The target is a NUDIX hydrolase from Thermoprotei, with this sequence: MPIRVGVGAVVIHNGNVLLVKRRNPPSANMWSIPGGHVEPGESIMETAVRELLEETGVVGKPLGVIDITDLFVKNRKGDLAVRYIIIDVLVEPVKIDLKPGGDALDAVFIPLDRVLEMDLTPSTRRFFEKMLSRGSCSIEPSEVYIVEELF

The starting design is a 92-residue minibinder: GSVAEIAAIEEEMIAQSEAAVAKYDAIAADGSATPEDYDDAVDEIVDIYLDGHADMEAVNDGDYTEEEVDDIAGAVLLEYLKPFEDYILDRY

None of these binders has been made or tested, so every structure and binding effect here is a prediction.

What does Y38I do? In the binder's second helix, Y38 rests against the target's loop residue P26. The swap is predicted to be neutral, and the starting design stays the parent. Isoleucine reaches the same proline, which suggests that this contact needs a nonpolar surface but no aromatic ring.

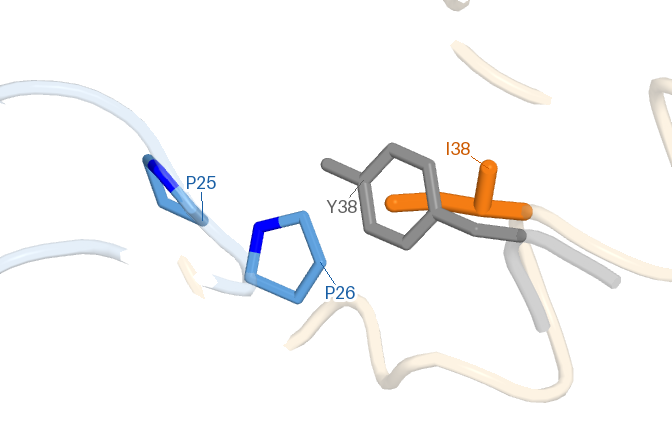
Y38I beside target P25 and P26, with the old side chain in gray, the new one in orange and target residues in blue. Dashes in these pictures mark polar contacts in a single prediction; the text follows the consensus of the predictions, so the two can differ.

How does D90N fare? Near the end of the binder's third helix, D90 lies against target T121 and forms a backbone-to-backbone hydrogen bond with target S123. This variant ranks level with the parent and is set aside. Asparagine has nearly the same shape and keeps both contacts, so the charge seems dispensable in this design.

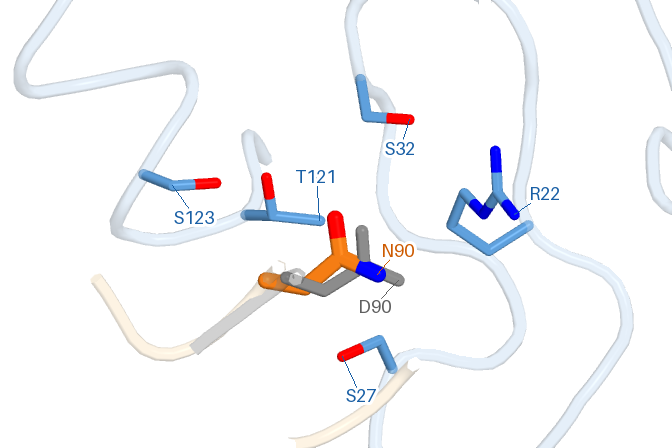
D90N with target R22, S27, S32, T121 and S123.

What about Y87M? Binder Y87, in the third helix, also leans on target P26. The variant is predicted to bind more weakly and is dropped. It cannot be placed reliably on the target, so its contacts are unknown, but a flat ring may cover the proline better than a flexible methionine does.

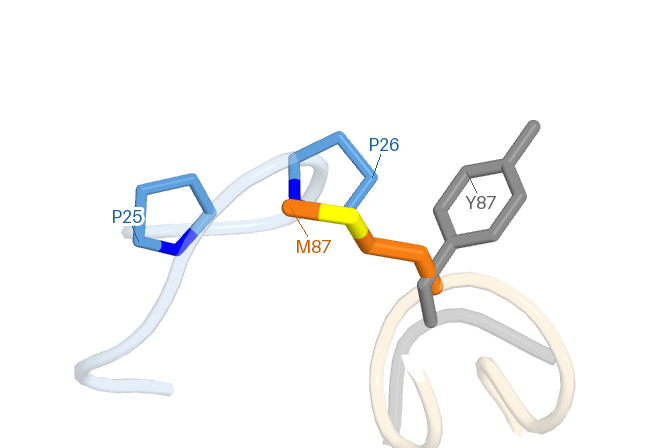
Y87M near target P25 and P26.

What happens with E85A and L89Q together? Binder E85 forms a salt bridge with target R4 and touches target Y84. Binder L89 sits on the target's strand residues Y84 and I86, while its backbone hydrogen-bonds to target S123. The pair scores below the parent and is not kept. Its binding mode is uncertain. Losing the salt bridge could be costly, as could putting a polar amide on a hydrophobic patch, and the two effects cannot be separated.

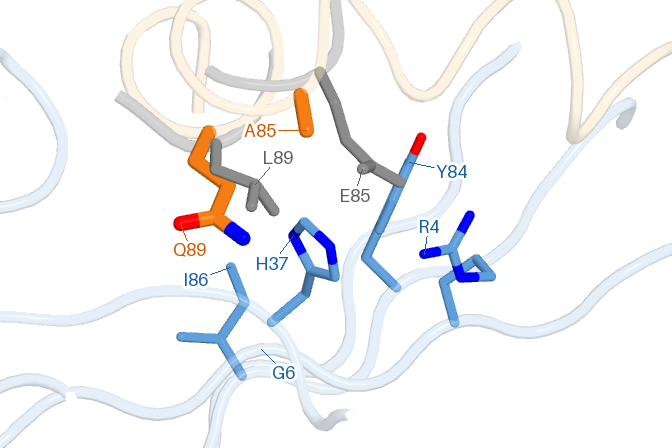
E85A and L89Q laid onto the parent's pose, with target R4, G6, H37, Y84 and I86.

And E85Y on its own? This replaces the binder's glutamate beside target R4 and Y84 with a large aromatic. It is predicted to diminish binding sharply, so E85 stays. No dependable pose emerges. Tyrosine cannot form a salt bridge with the arginine, and its bulk may add to the problem.

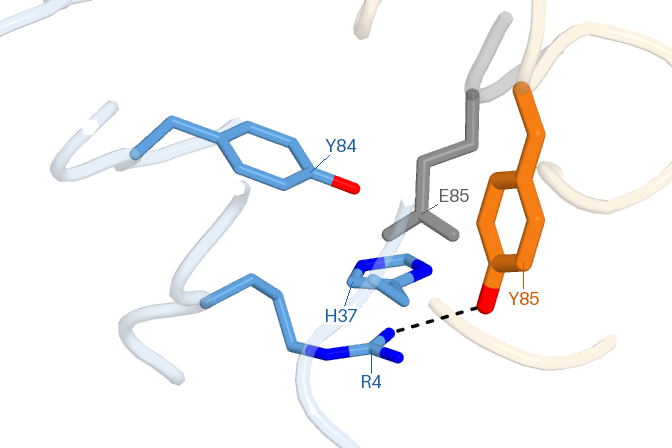
E85Y among target R4, H37 and Y84.

What is the effect of D86W? In the third helix, binder D86 sits close to target D103, which is also negative. The variant ranks worse and is discarded. The model cannot settle on a placement for it. Any relief from charge repulsion may be outweighed by the difficulty of fitting tryptophan into polar surroundings.

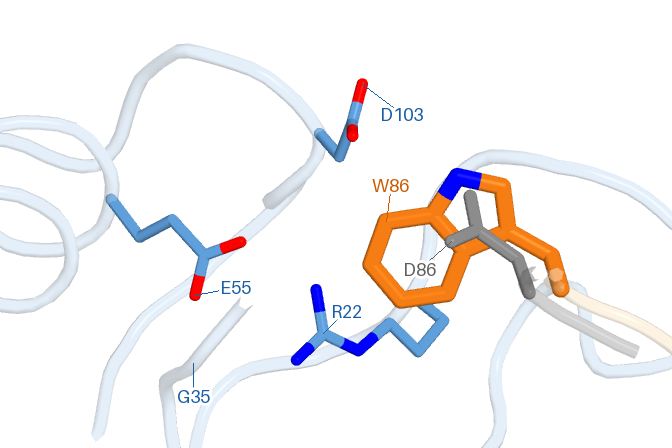
D86W with target R22, G35, E55 and D103.

Where does V46E lead? Binder V46, in the second helix, nestles against target N75 and A81. The swap is predicted to be strongly deleterious, and the parent stands. With no trustworthy pose to inspect, a plausible explanation is that a carboxylate loses water in this snug spot without gaining a charged partner.

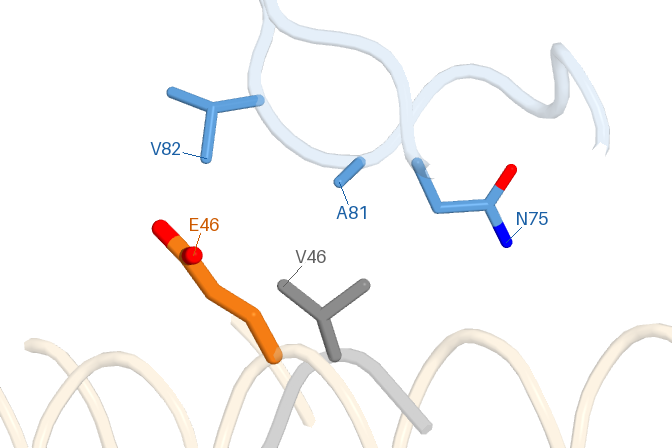
V46E next to target N75, A81 and V82.

How about D47N, one residue along? Binder D47 hydrogen-bonds to N75 in a target loop. This variant is predicted to bind much more tightly and becomes the parent. Asparagine bonds to the same residue, so that contact alone does not explain the gain. An amide can both donate and accept hydrogen bonds, and it may suit a neutral partner better than a charged group does.

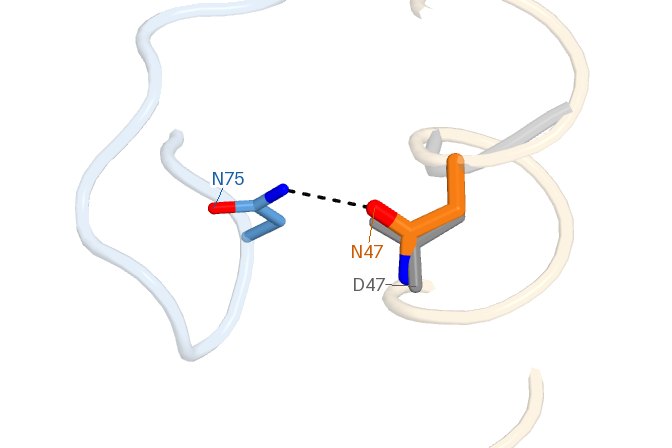
D47N beside target N75.

What comes of combining N47M and E85D? In the new parent, binder N47 holds target N75, while binder E85 pairs with target R4 and hydrogen-bonds to target H37 and Y84. The variant scores far below the parent and is rejected.

Methionine only grazes target N75 and K77. Aspartate keeps the salt bridge and the bond to Y84, but loses the one to H37. The second helix also loosens: binder D43 loses its hydrogen bond to the backbone of target R76, and binder V46 and Y49 lose contact with target N75 and A81, respectively. Either swap, or both, could be responsible.

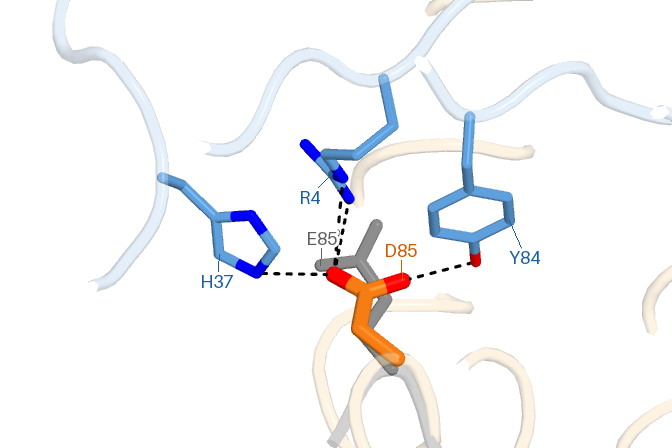
E85D with target R4, H37 and Y84.

What does L50Y change? Binder L50, in the second helix, fits against target N75 and A81. The swap is predicted to diminish binding greatly, so leucine remains.

The tyrosine lies instead against target M1, D79 and L80, and hydrogen-bonds to the backbone of L80. Binder Y49 gains contact with target M1 but leaves A81. The salt bridge from binder D43 to target R76 disappears, as does the hydrogen bond from binder E85 to target Y84. The larger ring probably shifts the binder, costing more than its new contacts provide.

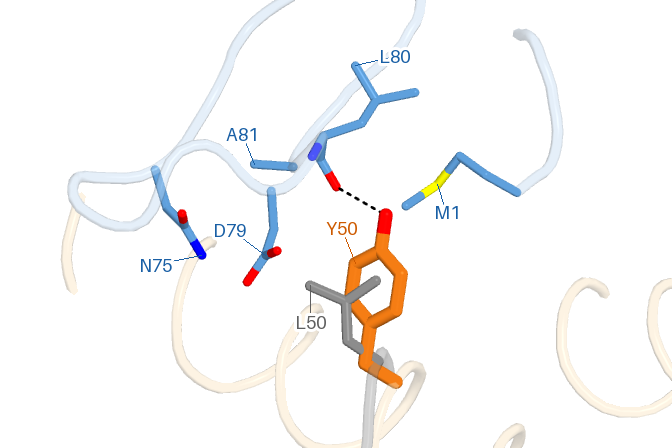
L50Y among target M1, N75, D79, L80 and A81.

How do L89R and D90E perform as a pair? Binder L89 covers target Y84 and I86 and bonds through its backbone to target S123. In this parent, binder D90 forms a salt bridge with target R22 and a hydrogen bond with target S27, besides its contacts with T121 and S123. The variant ranks far worse and is not carried forward.

Arginine still touches I86 but gives up Y84 and S123. Glutamate bonds to T121 and S123 and reaches target P122, but lets go of R22 and S27. A charge on the hydrophobic patch and an overlong acid are both plausible causes.

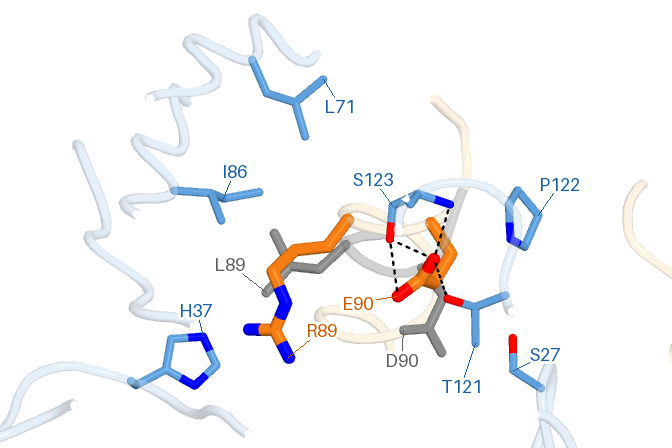
L89R and D90E with target S27, H37, L71, I86, T121, P122 and S123.

What does V46L do? Binder V46 is still seated against target N75 and A81. This swap is predicted to boost binding, and the variant takes over as parent. Leucine keeps both contacts and extends to target K74. Given the result with glutamate, the site appears to favor a nonpolar side chain and to have room for a little more than valine.

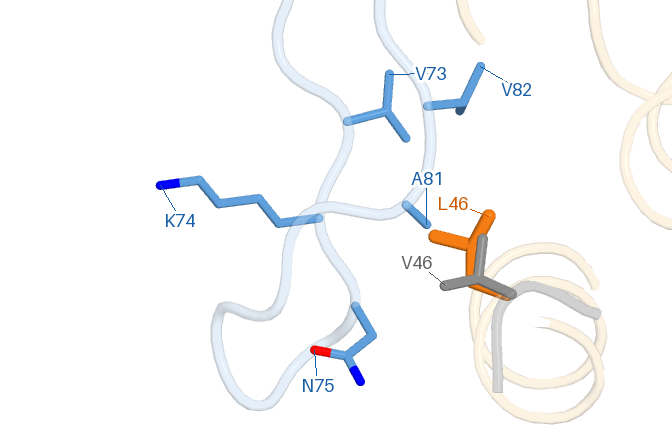
V46L beside target V73, K74, N75, A81 and V82.

What about D25N? Binder D25 lies in the first helix and has no lasting contact with the target. The predicted binding is essentially unchanged, and the swap is not adopted. Asparagine stays clear of the target too, which may be why the charge matters little.

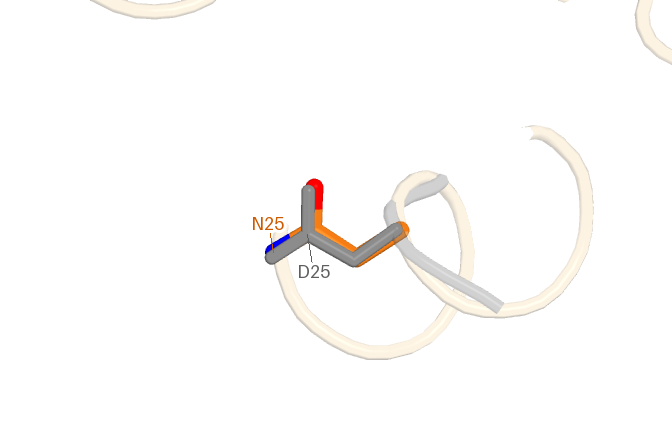
D25N, with no target residue close enough to draw.

What happens when L77R accompanies D90E? Binder L77, in the third helix, touches target P2 and A81, while binder D90 engages target R22, S27, T121 and S123. The variant is predicted to bind far more weakly, leaving the parent in place. Its pose is too uncertain to read. Arginine may be a poor match for the small nonpolar residues that leucine covered. D90E has now appeared in two much weaker variants, but always with a leucine-to-arginine swap, so its own effect is unresolved.

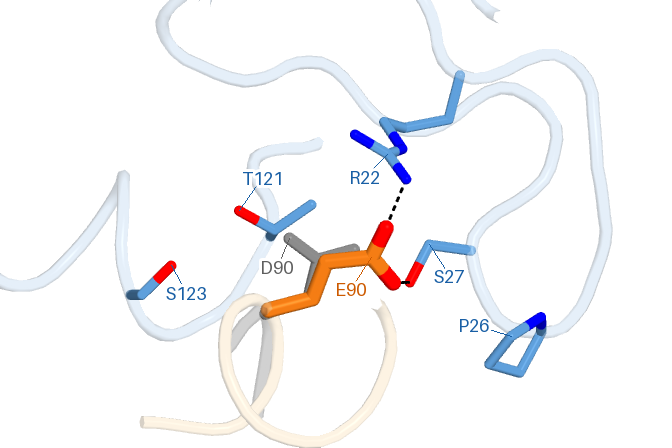
D90E with target R22, P26, S27, T121 and S123.

How do Y24F and K82A fare together? Neither binder Y24, in the first helix, nor binder K82, in the third, makes steady contact with the target. The variant scores above the parent, and both swaps are kept. The new residues make no steady contact either, so the interface offers no direct explanation. Alanine favors helices and phenylalanine might improve the binder's internal packing, but neither can be credited alone.

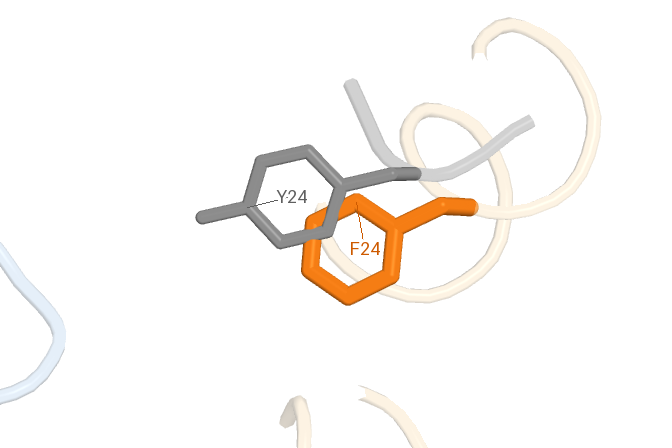
Y24F, with no target residue near enough to show.

The best design overall carries Y24F, V46L, D47N and K82A. It ranks far better than the start and has a confidently predicted interface. Its sequence is: GSVAEIAAIEEEMIAQSEAAVAKFDAIAADGSATPEDYDDAVDEILNIYLDGHADMEAVNDGDYTEEEVDDIAGAVLLEYLAPFEDYILDRY

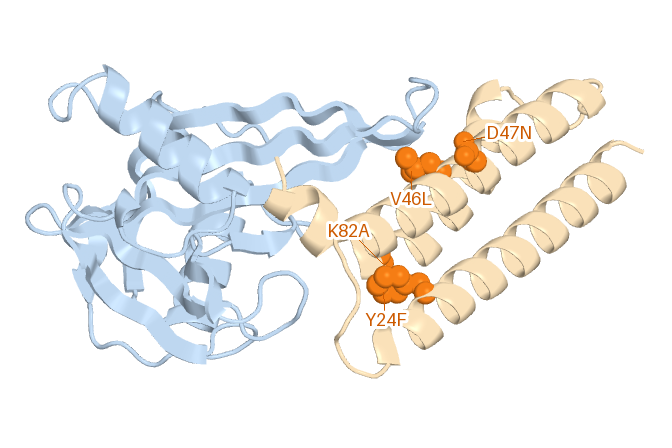
The final complex, with the target in pale blue, the binder in pale orange and the side chains that differ from the start as orange spheres.

So what does this target want from a binder? Along the binder's second helix, the predictions favor leucines at 46 and 50 against target N75 and A81, and a neutral asparagine at 47 to hydrogen-bond with N75. Binder D40 and D43 pair with target R76, though neither was varied. Target P26 accepts tyrosine or isoleucine at binder position 38, but is better served by tyrosine than methionine at 87.

Along the third helix, the predictions favor glutamate at 85, facing target R4, H37 and Y84. The best design also keeps aspartates at 86 and 90, both paired with target R22, although asparagine at 90 is tolerated in the starting design. It retains L77 against target P2 and L89 against target Y84 and I86, with those leucines tested only in paired swaps.

The predictions argue against a negative charge at binder positions 46 or 47 and against bulky aromatics at 50, 85 or 86. More tentatively, they discourage polar or charged replacements for L77 and L89, methionine at 47, and changing the length of the acids at 85 and 90.